# Reshaping a nanobody against maleylpyruvate isomerase

The target was the GST C-terminal domain of maleylpyruvate isomerase from Ralstonia sp.

Target sequence: DADGRQRVRALAAIVGCDIHPINNRRILEYLRKTFGADEAAINAWCGTWISAGFDAYEALLAVDPKRGRYSFGDTPTLADCYLVPQVESARRFQVDLTPYPLIRAVDAACGELDAFRRAAPAAQPDSA

Starting nanobody, numbered sequentially along the chain: QVQLVESGGGSVQAGGSLRLSCAASGVTSRTLFMGWFRQAPGKQREFVAAILLGPGLTYYADSVKGRFTITRDNAKNTMYLQMDSLKPEDTAVYYCNAGDVTRGGGIEEYWGQGTQVTVSS

Every structure and outcome here was computed from a model of the interface, and none was measured.

## The loops around target Tyr30 and Phe35

The first variant, F33I/G54E, was predicted to bind worse than the starting design. Binder Phe33 had rested against target Tyr30 and Phe35, while binder Gly54 grazed target Trp45, Thr48 and Trp49. Losing the aromatic ring may have cost packing, but the variant could not be placed reliably on the target.

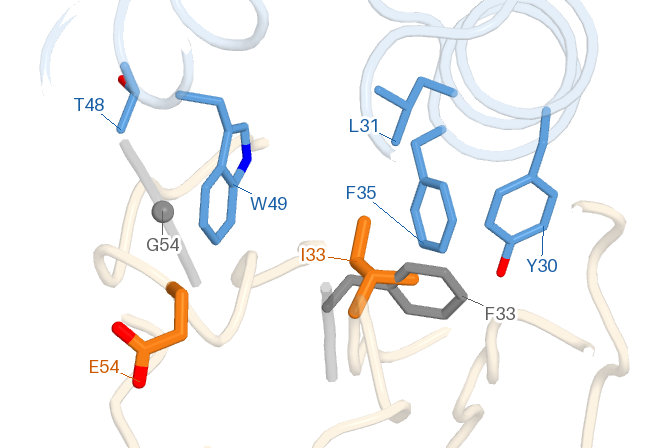
F33I/G54E near target Tyr30, Phe35 and Trp49, with old side chains in gray, new ones in orange and target residues in blue. The close-ups each come from a single predicted structure, whose polar contacts are dashed; a bond that most other predictions lack is treated as absent in the text.

L57R/G104S/G106L was also predicted to bind worse. Binder Leu57 had touched target Ala41, and both binder glycines had lain by target Arg26. With no dependable model of the new complex, the cause remained open.

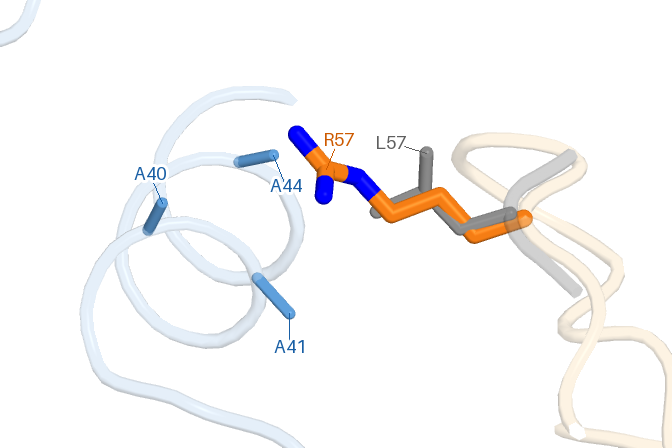
L57R beside target Ala40, Ala41 and Ala44.

With G104D/I107V, predicted binding was about the same, and the starting design stayed in place. Binder Asp104 kept the backbone hydrogen bond to target Arg26, an interaction that needs no particular side chain. The shorter binder Val107 held on to target Tyr30 but no longer reached Ile27.

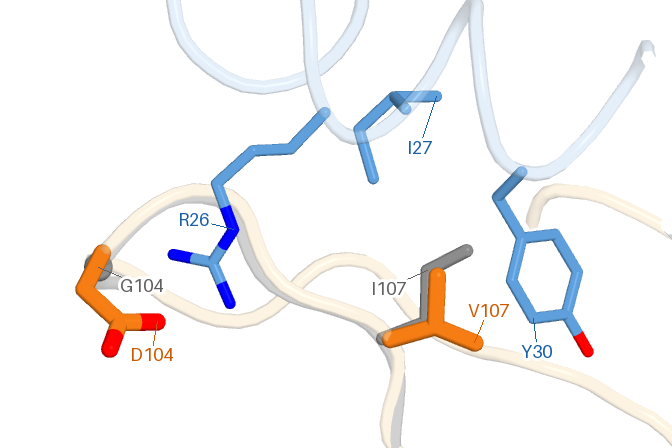
G104D/I107V with target Arg26, Ile27 and Tyr30.

F33R/A50Y was predicted to bind far worse. Binder Phe33 and Ala50 had both met target Phe35. A charge and a bulky ring may have been hard to fit around that nonpolar side chain, though the variant's placement was too uncertain to tell.

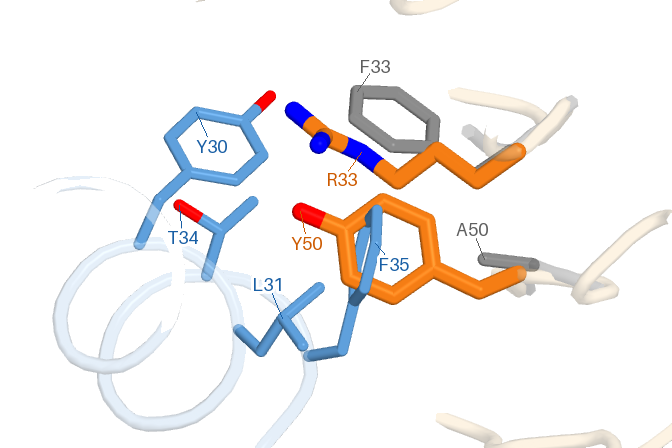
F33R/A50Y laid onto the earlier design's pose, with target Tyr30, Leu31, Thr34 and Phe35.

## The nonpolar surface around target Trp45

L32M/Y59F was predicted to bind far better and became the best design so far. Like the leucine before it, binder Met32 touched target Ile27 and Trp45, but it traded target Ile22 for Leu31. Binder Phe59 kept the tyrosine's contacts with target Phe35, Ala37 and Ala41. Flexible methionine may have fitted more comfortably, or shedding a hydroxyl may have suited the nonpolar patch.

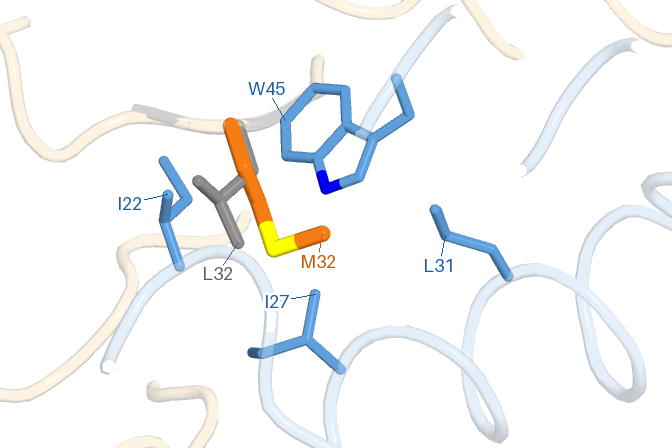
L32M among target Ile22, Ile27, Leu31 and Trp45.

Adding F33W/G54K/P55Q gave a design predicted to bind better, and all three substitutions were carried forward. Binder Trp33 retained target Tyr30 and Phe35 while its larger ring reached Leu31 and Trp45. Binder Lys54 lay against target Trp49, which glycine had only brushed, and binder Gln55 made a hydrogen bond to target Thr48 that proline had lacked. Nearby, binder Met32 shifted from target Ile27 and Leu31 to Ile22 and Trp49. Any of these changes could have contributed.

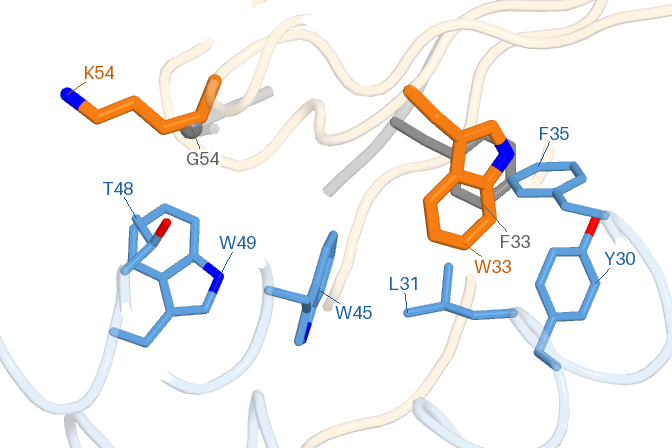
F33W/G54K with target Tyr30, Leu31, Phe35, Trp45 and Trp49.

F59L/G105H was predicted to bind worse than that design. Binder Leu59 fell short of target Ala41, which the phenylalanine had reached. The backbone of binder Gly105 had been hydrogen bonded to target Asn24 and Arg26, whereas histidine lost those bonds and only skimmed target Cys17 and Ile27.

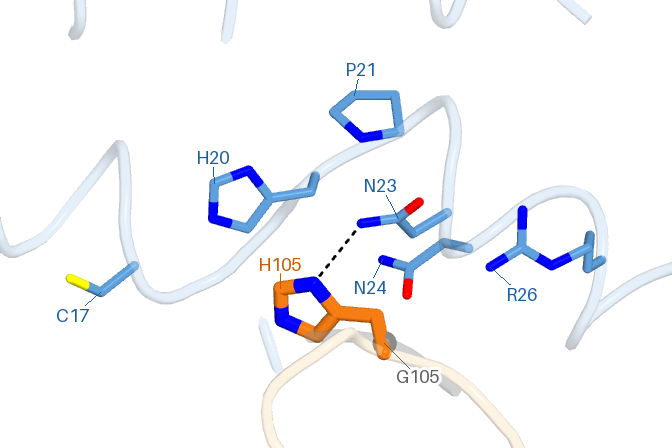
G105H near target Cys17, Pro21, Asn24 and Arg26.

M32R/G106F was predicted to bind better, making it the best design so far. Binder Arg32 kept methionine's contacts with target Ile22, Trp45 and Trp49, and its positive charge may have interacted favorably with the tryptophan rings. Binder Phe106 settled against target Arg26, which glycine had scarcely touched. Each substitution thus brought an arginine together with an aromatic ring, and either might explain the gain.

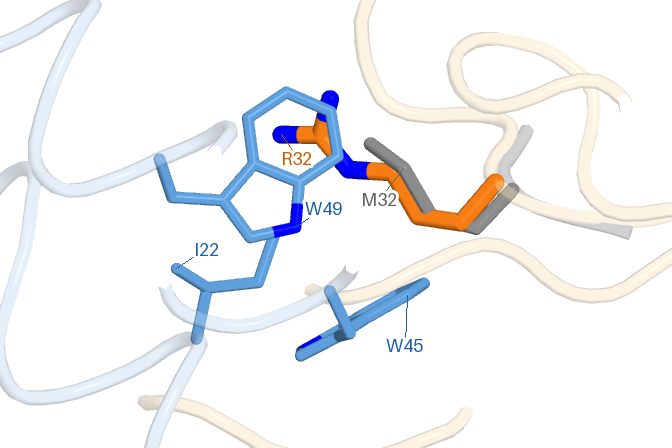
M32R beside target Ile22, Trp45 and Trp49.

## CDR3 and the patch at target Ala41

For V101F/R103Y, the prediction was worse binding. Binder Val101 had sat against target Ile22 and Ile27, while phenylalanine touched Pro21 and Ile22 instead, perhaps being too large for the same spot. Binder Tyr103 found no lasting partner where arginine had made glancing contacts, and binder Ile107 lost target Tyr30.

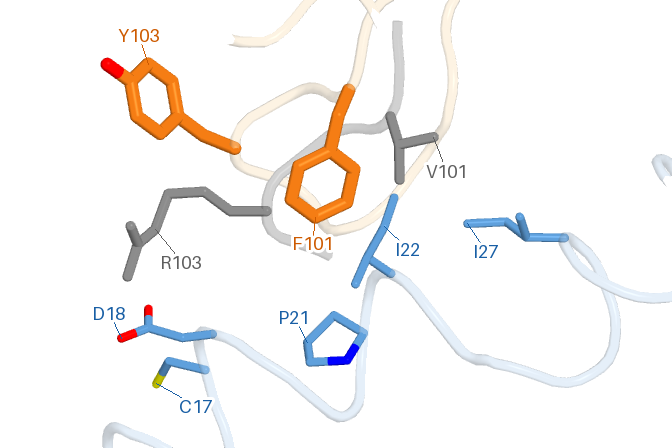
V101F/R103Y with target Asp18, Pro21, Ile22 and Ile27.

R32L/F59V was likewise predicted to bind worse. Binder Leu32 touched the same target residues as arginine, though without the charge. Binder Val59 kept target Phe35 but gave up Ala37 and Ala41, suggesting that it was too small to cover this patch.

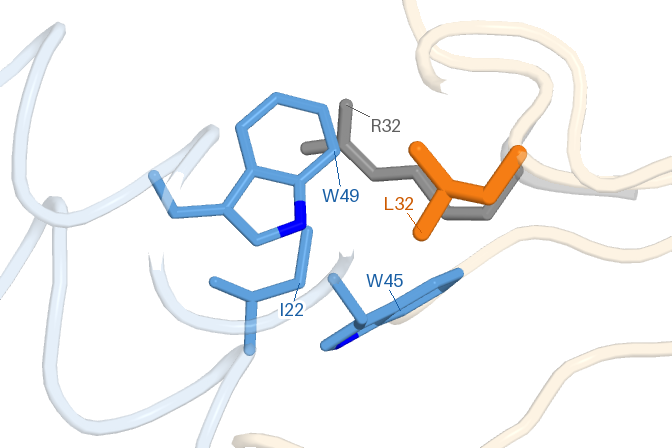
R32L against target Ile22, Trp45 and Trp49.

The G105W/I107V variant was predicted to bind far worse. Binder Trp105 leaned on target Pro21 and lost glycine's backbone bonds to Asn24 and Arg26. Binder Phe106 also came away from target Arg26, and binder Val107 again missed target Ile27. Since I107V had been tolerated in an earlier pairing, the tryptophan was the likelier cause.

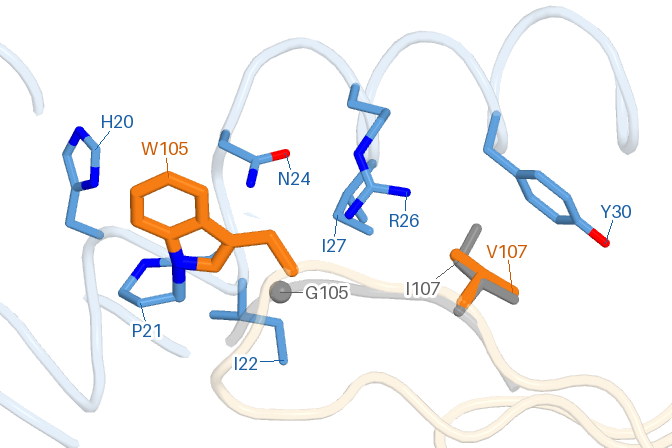
G105W/I107V among target Pro21, Asn24, Arg26, Ile27 and Tyr30.

With F59L/G105L, predicted binding was again far worse. Binder Leu105 met target Pro21 and kept the backbone bond to Arg26, but not the one to Asn24. Binder Leu59 lost target Ala41, while binder Trp33 and Leu52 both parted from target Trp45. A new backbone bond between binder Gly104 and target Ile22 apparently did not compensate.

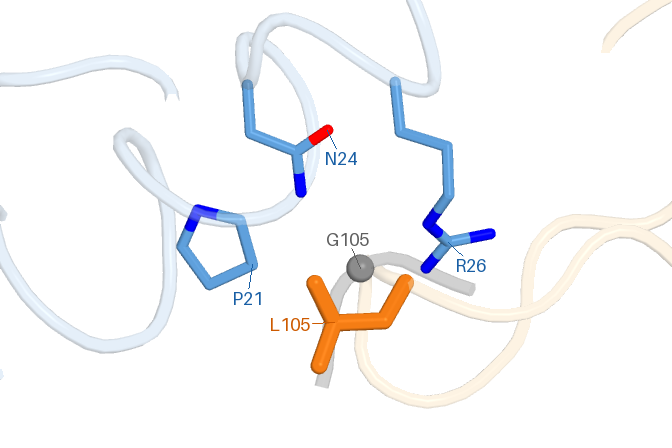
G105L beside target Pro21, Asn24 and Arg26.

R32S/F59L/I107R was predicted to bind far worse than the best design so far. Each substitution covered less of the target: binder Ser32 lost target Ile22 and Trp49, binder Leu59 lost target Ala41, and binder Arg107 lost target Ile27. Thinner nonpolar packing across these sites plausibly added up.

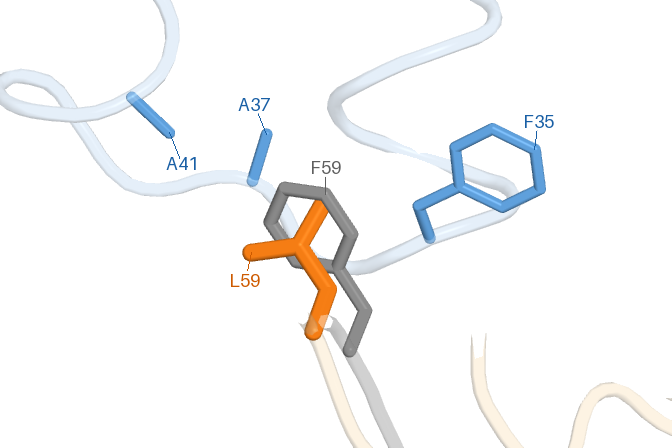
F59L with target Phe35, Ala37 and Ala41.

## Polar contacts at target Thr48, Tyr30 and Asn24

R32L/Q55P, which restored two starting residues, was predicted to bind worse. Binder Leu32 kept target Ile22 and Trp45 but this time missed Trp49. Binder Pro55, lacking glutamine's side-chain amide, lost the hydrogen bond to target Thr48 and only grazed that helix.

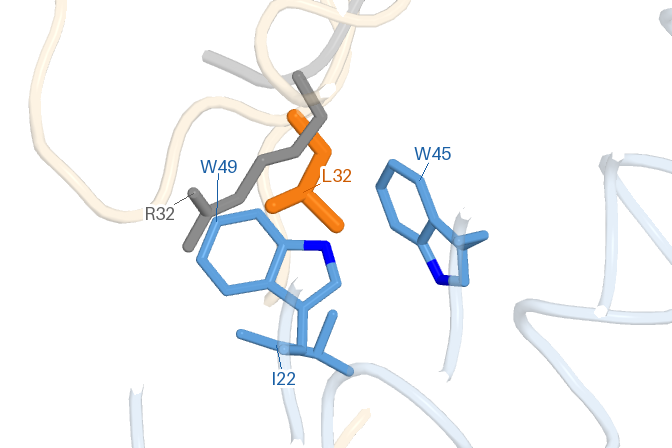
R32L near target Ile22, Trp45 and Trp49.

Q55A/E109A also gave worse predicted binding. Binder Ala55 still touched target Thr48, without the hydrogen bond. Binder Glu109 had both lain against target Tyr30 and hydrogen bonded to it, and alanine did neither. At least one of these longer polar side chains therefore seemed useful.

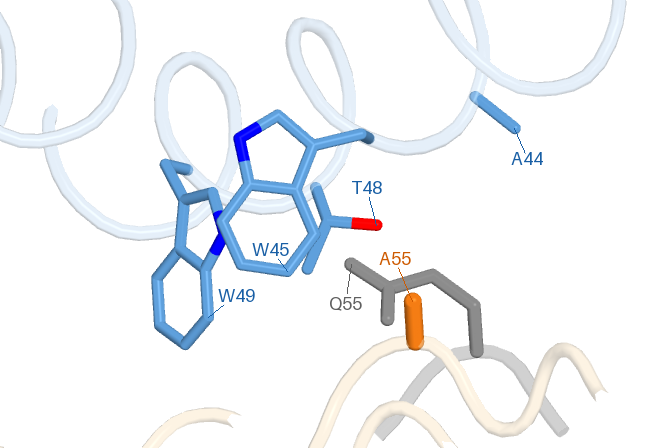
Q55A with target Ala44, Trp45, Thr48 and Trp49.

G104N/G105N was predicted to bind worse. Binder Asn104 stayed at the fringe, as glycine had. Binder Asn105 touched target Pro21 and Asn24, gained a hydrogen bond to the Pro21 backbone and kept its own backbone bond to target Arg26. Yet, like the other replacements for Gly105, it lost the bond to target Asn24, which may have mattered more.

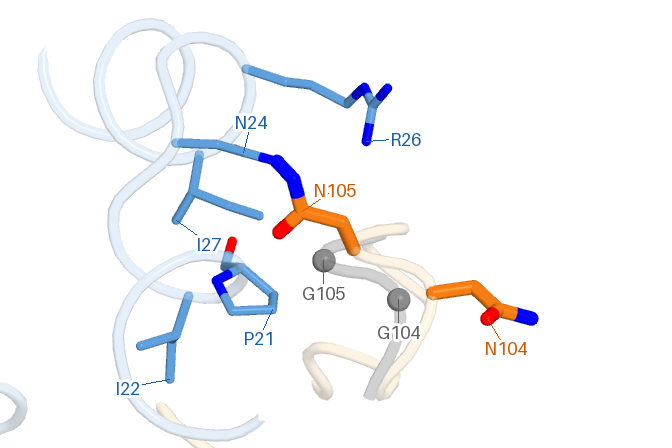
G104N/G105N near target Pro21, Asn24 and Arg26.

## Packing at target Phe35 and Ile22

A50F/R103F/G104R was predicted to bind far worse. Binder Phe103 and Arg104 hardly engaged the target, much like their predecessors. Binder Phe50 kept alanine's contact with target Phe35 and added Trp45, but binder Arg32, Trp33 and Leu52 lost target Trp45, Leu31 and Phe35, respectively. The ring at position 50 may have crowded an already filled space.

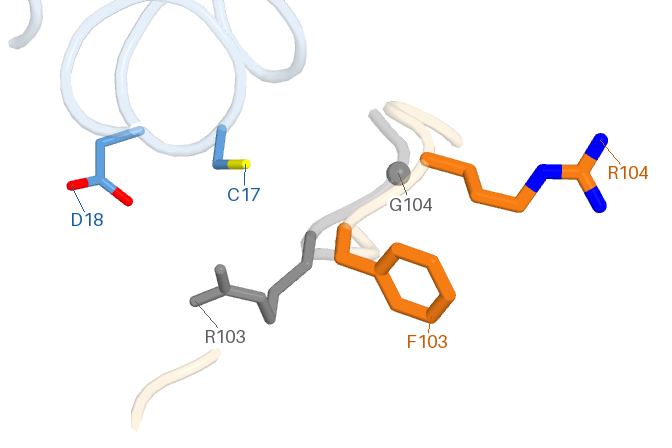
R103F/G104R near target Cys17 and Asp18.

For F59L/V101K, predicted binding was far worse. Binder Leu59 once more missed target Ala41. Binder Lys101 left valine's place against target Ile22 and Ile27 and only brushed Asp18, while binder Gly105 lost its backbone bonds to the target. A charge at this nonpolar site may have unsettled CDR3.

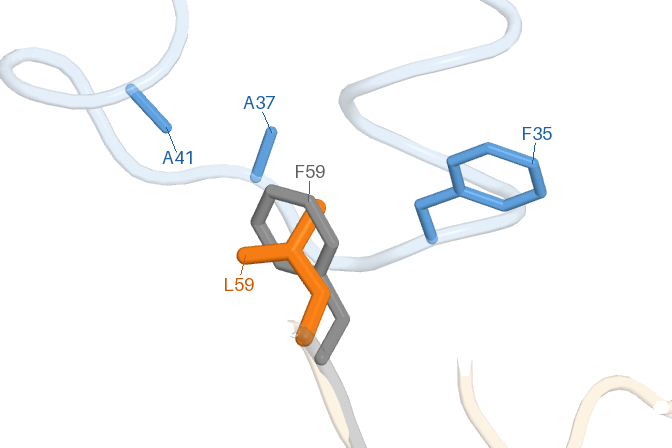
F59L beside target Phe35, Ala37 and Ala41.

## What this target wants from a binder

The best design overall carried L32R/F33W/G54K/P55Q/Y59F/G106F. It was predicted to bind far better than the start, with a confidently modelled interface.

Final sequence: QVQLVESGGGSVQAGGSLRLSCAASGVTSRTRWMGWFRQAPGKQREFVAAILLKQGLTFYADSVKGRFTITRDNAKNTMYLQMDSLKPEDTAVYYCNAGDVTRGGFIEEYWGQGTQVTVSS

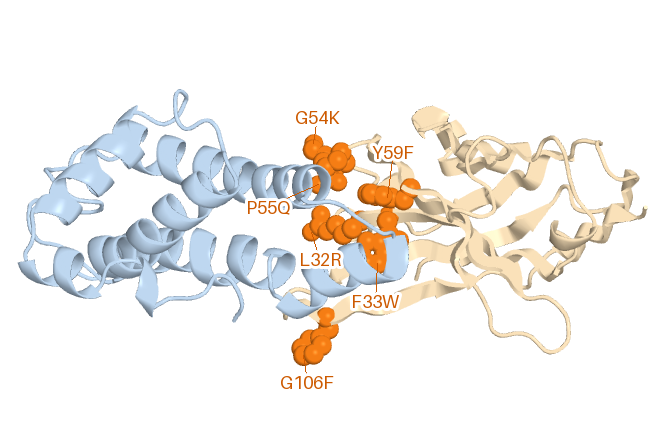
The whole final complex, with the target in pale blue, the binder in pale orange and side chains that differ from the start as orange spheres.

The predictions favored broad aromatic cover of the target's nonpolar surface: binder Trp33 across target Tyr30, Leu31, Phe35 and Trp45, and binder Phe59 across target Phe35, Ala37 and Ala41. They also favored long, positive side chains at binder positions 32 and 54 beside the target's tryptophans, and a ring at binder position 106 against target Arg26.

Elsewhere, the preferred design kept binder Gln55 and Glu109 as hydrogen bond partners for target Thr48 and Tyr30. Its CDR3 offered nonpolar Val101 and Ile107 to target Ile27, and the Gly105 backbone to target Asn24 and Arg26.

On the binder, the predictions argued against replacing Gly105, shrinking Phe59, putting a ring in place of Ala50, or giving position 101 bulk or a positive charge. Because substitutions always came in groups, each of these preferences is an inference, best supported where it recurred, as at positions 59 and 105.